# Shaping a minibinder against a DUF5615 domain-containing protein

Target sequence: MKILLDENLPKKLKADFGTEHEVKTVRDMGWLGKKNGEILGLIVFNGFDYFVTIDKNLRFQQNLDRIELKIFLLLAKNNRRETLQVLVEKIKERIQEGNLQKLNEIS

Starting minibinder, 92 residues: NPFPSLEDIMDFIIYIYRMTREVVNGYRNGKMSKKKAEEKFYGILMIMQDFIEELEEEEEEEHGGGNGGGEEESAAARFRRYRRRLRRRLNQ

In silico complex, binder last:
């Protein structure tokens, strides 16, 4: 599975996903500063399965019904790695279970 | 310059063309399924829609609501009509 991490997540969080998934960041892709609509199109074009963000003002207000992309919204008090690591384990469990919606809140 | 130049528009078209060619070639060569190709084309359309929406926002801000053009349709009005057609096709 191919996972994109939003730009405001700690870079070291990539390692917390382990080796089962291909994990990239918005910075890794060279997409810093791109507007939300362009990033969504690039996410879809590049075949990402999941997008992980902490931003409650979702970057995507377009209809997602026609694409396979699913979003994980992390509900956390801050964006520090030690806070988010627990939520990453929950994401990995949810992916393995396979009962996902288009938007999945993780707390 | 707050407006995209003609060169910026041409660069955008080339960008879209290269992405489109990649999908067409992948599908024709059996490297991707019909469903995957359709998803990638949808991604391309999302990128195009975002660019057109940006152009229309700048036109509205500059003209204060668009009372220009008279009998001839302005470039902004043509882009808005194109955007509406794109949205309808995307939503079918």
């Amino acid at each position: 599975m191919k996972i994109l991490l939003d730009e405001n997540l700690p870079k070291k969080l990539k390692a917390d996903f382990g080796t089962e998934h291909e994990v990239k960041t918005v910075r890794d892709m060279g997409w810093l500063g791109k507007k939300n609509g362009e990033i969504l199109g690039l996410i879809v074009f590049n075949g990402f399965d999941y997008f992980v963000t902490i931003d409650k003002n979702l970057r995507f207000q377009q209809n997602l019904d026609r694409i396979e992309l699913k979003i994980f919204l992390l509900l956390a008090k801050n964006n520090r790695r030690e806070t988010l690591q627990v939520l990453v384990e929950k994401i990995k469990e949810r992916i393995q279970e396979g009962n996902l919606q288009k938007l999945n809140e993780i707390s | 310059n707050p407006f995209p130049s003609l060169e910026d528009i041409m660069d955008f078209i080339i960008y879209i063309y290269r992405m489109t060619r990649e999908v067409v070639n992948g599908y024709r060569n059996g490297k991707m399924s019909k469903k995957k190709a359709e998803e990638k084309f949808y991604g391309i359309l999302m990128i195009m829609q975002d660019f057109i929406e940006e152009l229309e926002e700048e036109e509205e801000e500059e003209h204060g609501g668009g009372n220009g053009g008279g009998e001839e349709e302005s470039a902004a009005a043509r882009f808005r009509r194109y955007r509406r057609r794109l949205r309808r096709r995307l939503n079918q």

The target comes from the Bacteroidota/Chlorobiota group. Its site combines a helical face (G37, E38, L40, G41, L42, V44, F45) with loop residues K35, Q61 and N63 through E68. At the start, the binder's second helix runs along this face, while its first helix reaches the target's E38 and F45.

Every structure and outcome here is computed, and no binding has been measured. Each round makes swaps in the parent sequence, meaning the best design so far, and is compared with it.

## The second helix and the target's loops

Is the binder predicted to bind better with Y42M/S74T? Yes, and both swaps enter the parent sequence. In the binder's second helix, Y42 lies against the target's R66 and I67, whereas M42 rests on V44. Binder R87 gains packing and a backbone hydrogen bond with target R66, and binder E39 no longer crowds the like-charged target E68, though binder R83 now nears R66. Flexible methionine may fit more easily than a ring, but the swap at loop position 74, which has no steady contact, cannot be excluded.

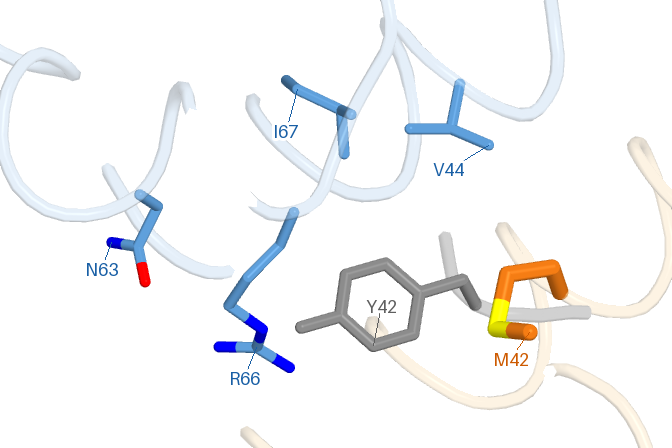
Y42M, with the old side chain gray, the new one orange, and target residues V44, N63, R66 and I67 blue. Only one of the repeated predictions is pictured each time, with dashes for its possible hydrogen bonds; a bond that most other predictions lack is treated as absent in the text.

Should E39Q improve, impair or maintain binding? It likely improves it, and is kept. Binder E39 only grazes the target's V44, but Q39 hydrogen-bonds to the backbone of R66 and E68 and lies against I67 and E68. The binder shifts, its M42 moving from V44 to I67 and its K35 forming a salt bridge with E68. A neutral amide probably suits this spot because it can donate hydrogen bonds without bringing negative charge toward E68.

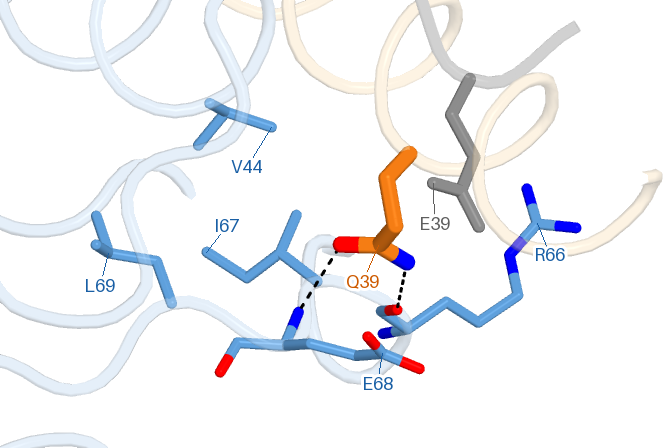
E39Q beside target residues V44, R66, I67 and E68.

With Q49E, is predicted binding tightened or loosened? Seemingly neither, so the parent stays. Binder Q49, on the second helix, brushes the target's Q61 and Q62, and E49 has no lasting contact. That light touch apparently contributes little.

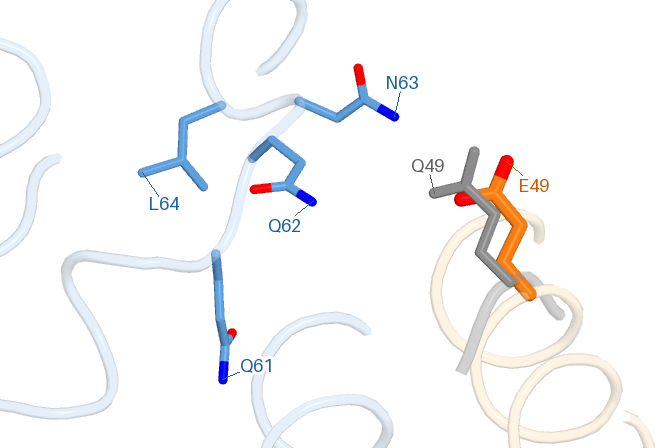
Q49E near target residues Q61, Q62, N63 and L64.

Is Q39R/F79I/R85K positive, negative or null for predicted affinity? Null, most likely, and it is set aside. Binder R39 keeps the hydrogen bond to the target's E68 backbone, trades that to R66 for bonds to the V44 and F48 backbone, and lies against V44 and G47. In the binder's third helix, position 79 stays clear of the target, and K85 loses R85's bond to the target's G33 backbone. Gains and losses may cancel.

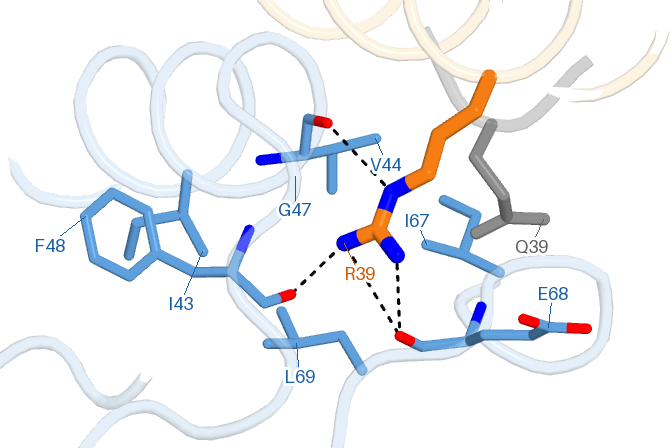
Q39R among target residues V44, G47, F48, I67 and E68.

## The target's helical face and its borders

Is the D50W variant modelled as stronger or weaker than the parent sequence? Neither, so it is not kept. Binder D50 sits on the target's G37, and tryptophan spreads across K35 and E38 as well. Covering these charged neighbors with a large ring may simply offer little reward.

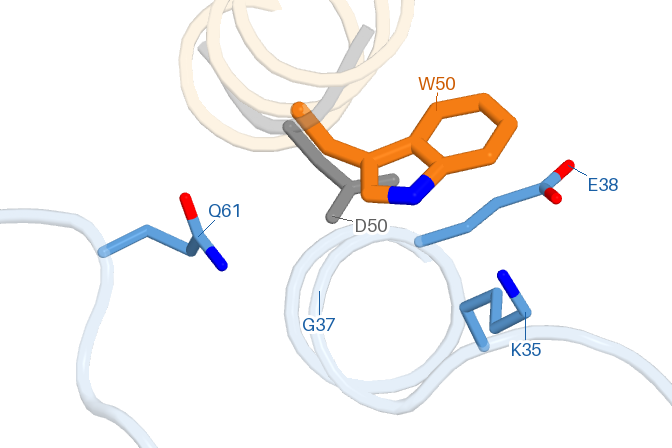
D50W against target residues K35, G37 and E38.

Before Y82M goes on an order sheet, is it expected to hurt binding? No, it looks essentially neutral, and the parent stands. Neither side chain at this position in the binder's third helix holds a steady target contact.

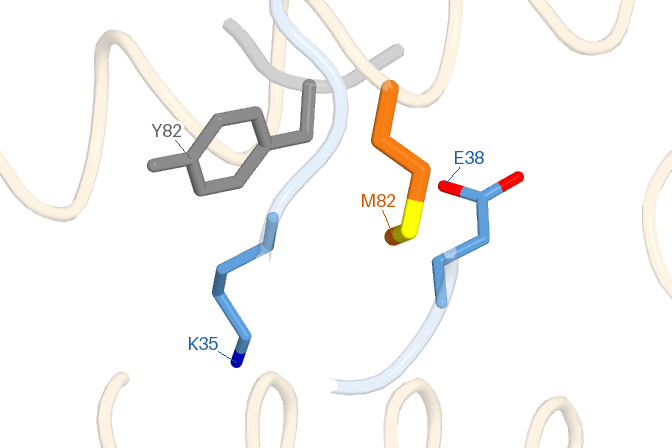
Y82M, with target residues K35 and E38.

Does Q49L give better predicted binding? Yes, and it is carried forward. Binder L49 gives up glutamine's faint touch on the target's Q61 and Q62 and makes no steady contact itself. The binder shifts, however, bringing L90 of its third helix onto the target's L64. Since glutamate here changes little, leucine's nonpolar character may help indirectly, by altering how the helices settle.

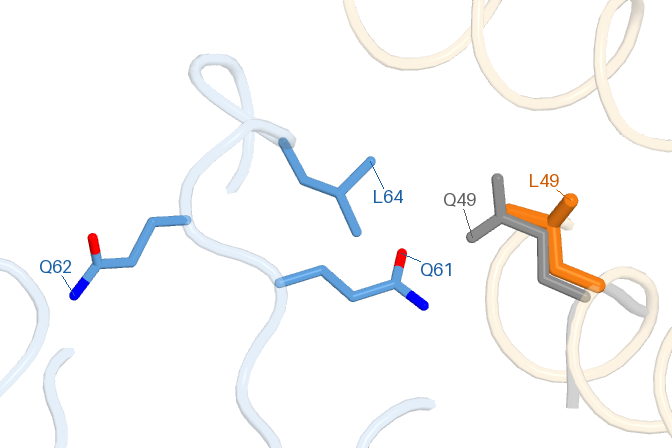
Q49L near target residues Q61, Q62 and L64.

Would I47M improve, impair or maintain binding? It likely impairs it, and is dropped. Both binder side chains rest on the target's G41 and L42, but with methionine the hydrogen bond from binder Y15 to target E38 disappears. New contacts from binder N91 to the target's N63 and L64 do not make up the difference. Compact, branched isoleucine may hold this region in better register.

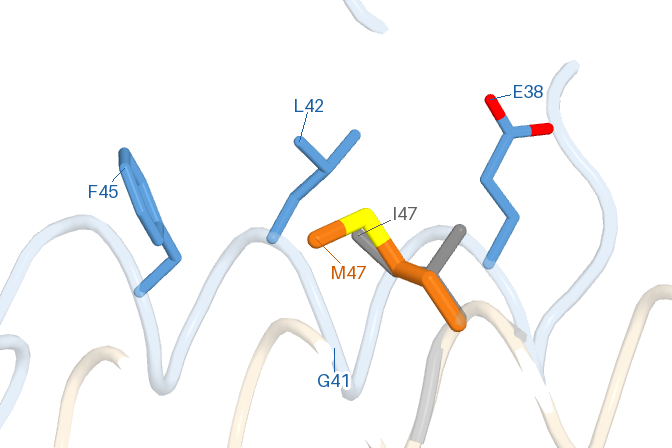
I47M over target residues E38, G41, L42 and F45.

Does E53R tighten or loosen the modelled binding? Seemingly neither, and the parent is unchanged. Binder E53 only skims the target's R59, and arginine brings like charges together there. Binder Q39 gains contact with target I67, while binder M42 and L90 leave R66 and L64. These peripheral changes appear tolerable, which also cautions against crediting L90 alone for the gain from Q49L.

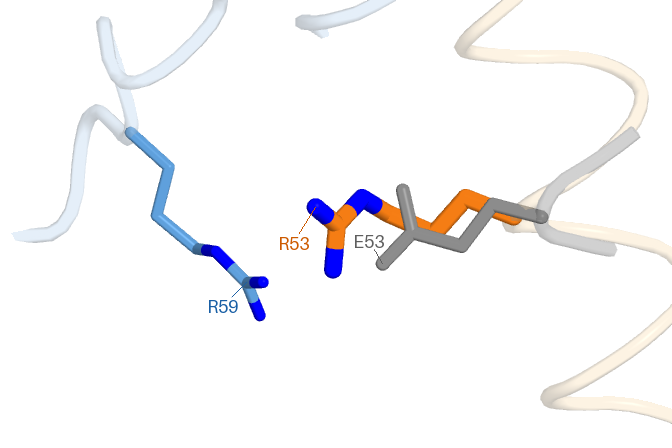
E53R next to target residue R59.

For predicted affinity, is E22D/V23S/E54V positive, negative or null? Negative, most likely, so it is discarded. In the binder's first helix, E22 and V23 help enclose the target's F45, but shorter D22 loses contact and S23 scarcely reaches the ring. Binder V54 cannot keep E54's salt bridge to target K35, and binder L90 leaves target L64. Uncovering F45 and losing the charge pair are both plausible causes.

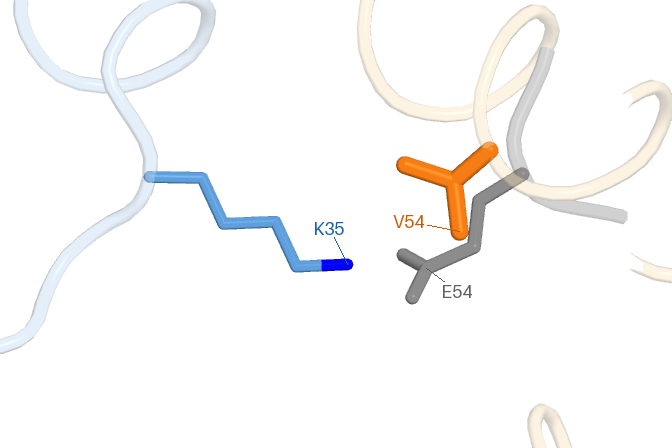
E54V beside target residue K35.

Is P4I/K35R/D50S predicted to be stronger or weaker than the parent sequence? Stronger, and it becomes the new parent. Binder R35 retains the salt bridge to the target's E68 and now also lies against it. Binder S50 still sits on target G37 and adds a hydrogen bond to the E38 backbone, while removing an acid near that glutamate. Binder N91 gains contact with target N63, and loop position 4 has no steady contact. Both interface swaps look helpful, but neither is tested alone.

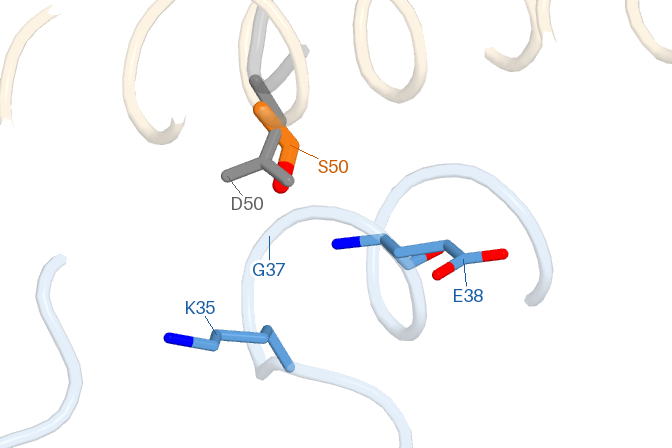
D50S beside target residues K35, G37 and E38.

## The target's E38 and the surrounding rim

Before ordering Y15E/L49E, should we expect it to hurt binding? Yes, predicted binding suffers, and the parent stays. Binder Y15 hydrogen-bonds to the target's E38, a role that a shorter, like-charged glutamate does not fill. Binder E49 only brushes the target's Q61 and Q62, and binder M42 leaves R66 as Q39 gains I67. Losing the tyrosine's bond, leucine's earlier benefit, or both could explain the decline.

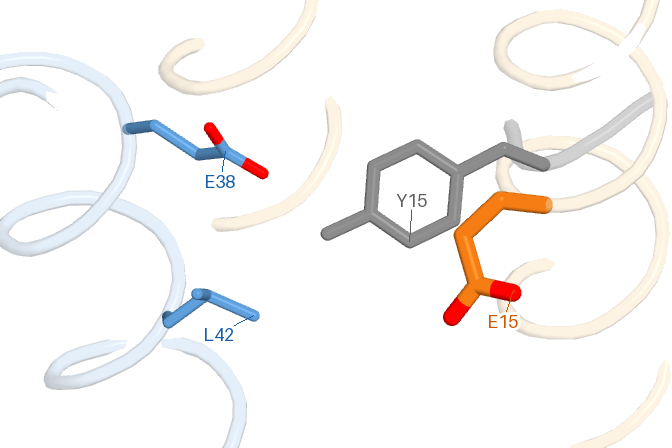
Y15E near target residues E38 and L42.

On the present parent, is binding predicted to be better with I47M? No, worse, and it is dropped again. Binder I47 now touches the target's E38 as well as G41 and L42, while methionine keeps only G41 and L42. Binder Y15 again loses its bond to E38, supporting the idea that isoleucine's shape maintains this arrangement.

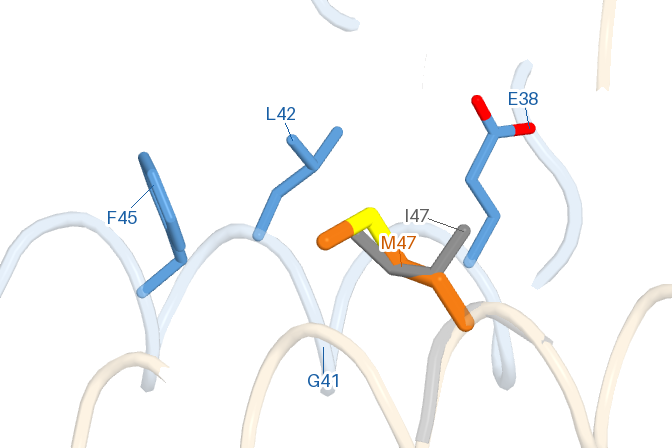
I47M on the updated parent, with target residues E38, G41, L42 and F45.

Does E58Q improve, impair or maintain binding? It likely maintains it, and is not adopted. This position, late in the binder's second helix, has no steady target contact as acid or amide, so its charge seems unimportant.

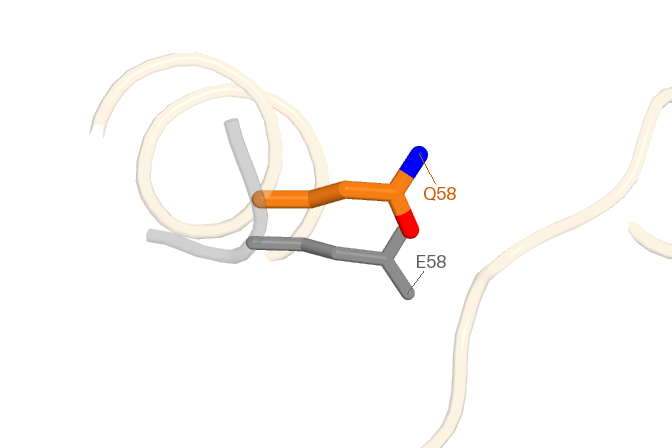
E58Q, with no target residue close enough to be drawn.

With I9F/A37R/L49E, is predicted binding tightened or loosened? Loosened, by the look of it, so the parent remains. Binder positions 9 and 37 stay out of contact, and E49 just grazes the target's R66. Yet the binder shifts: its R35 loses the salt bridge to target E68, and its Q39 trades backbone bonds with R66 and E68 for one with V44. Binder Y15 and M42 gain packing on E38 and V44, apparently too little to compensate. Any of the swaps could drive the shift.

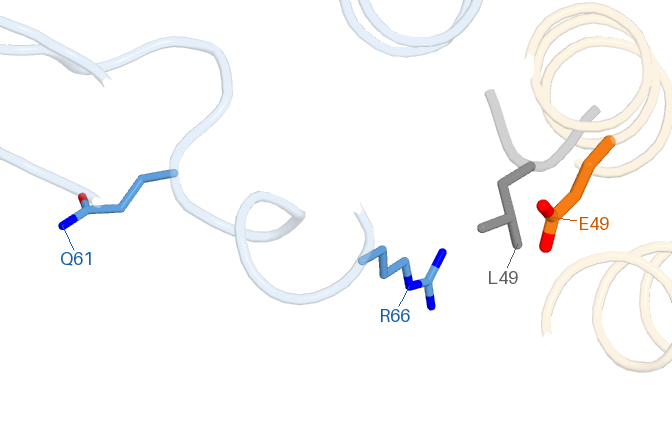
L49E near target residues Q61 and R66.

Is R35K/G43A/E59A positive, negative or null for modelled affinity? Negative, most likely, and it is left behind. Binder K35 keeps the salt bridge to target E68 but loses arginine's packing. Binder A43 presses on the target's G41, V44 and F45, which glycine only skims, and binder M46 loses V44. Binder L90 replaces N91 against target N63, while position 59 stays out of contact. The added methyl may wedge the helices apart, though the lysine could also be responsible.

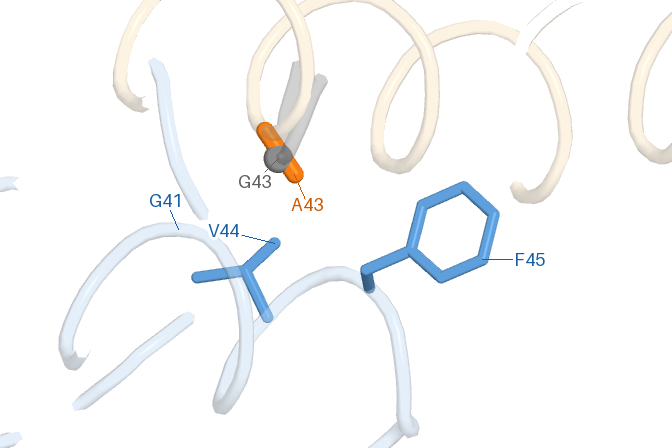
G43A facing target residues G41, V44 and F45.

Is R85A expected to be stronger or weaker than the parent sequence? Neither, and the parent stays. In this parent, position 85 of the binder's third helix has no steady target contact, so trimming it seems to cost nothing.

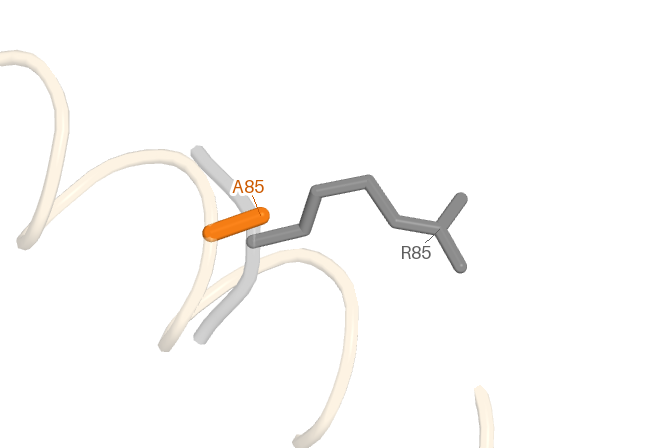
R85A, with no target residue near enough to be shown.

## The whole interface

The best design carries P4I/K35R/E39Q/Y42M/Q49L/D50S/S74T. It is predicted to bind far better than the start, with a confidently modelled interface.

Final sequence: NPFISLEDIMDFIIYIYRMTREVVNGYRNGKMSKRKAEQKFMGILMIMLSFIEELEEEEEEEHGGGNGGGEEETAAARFRRYRRRLRRRLNQ

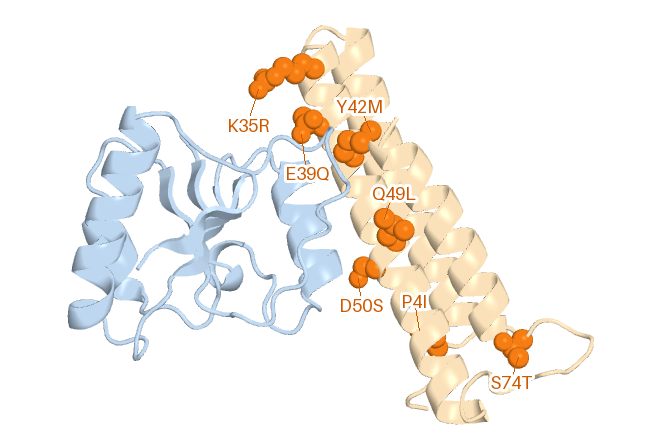
The final complex, with the target pale blue, the binder pale orange, and side chains that differ from the start as orange spheres.

The predictions favor a close, largely nonpolar fit on the target's helix. Binder M19, E22, V23, K40 and I44 surround F45, M46 covers L40, G41, V44 and I67, and branched I47 rests on G41 and L42. Beside this core, binder Y15 hydrogen-bonds to target E38, small polar S50 meets its backbone, and E54 lies against target K35.

Along the target's 63–68 loop, the predictions favor a hydrogen-bond donor at binder position 39 and a positive side chain at 35 to pair with E68. Binder M42 and L90 through Q92 complete the contacts there, and leucine at 49 helps without steadily touching the target.

They argue against an acid at binder position 39 or methionine at 47. More tentatively, since these swaps come in groups, they discourage shortening the side chains around target F45, replacing binder Y15 or L49 with glutamate, and filling the space at binder G43.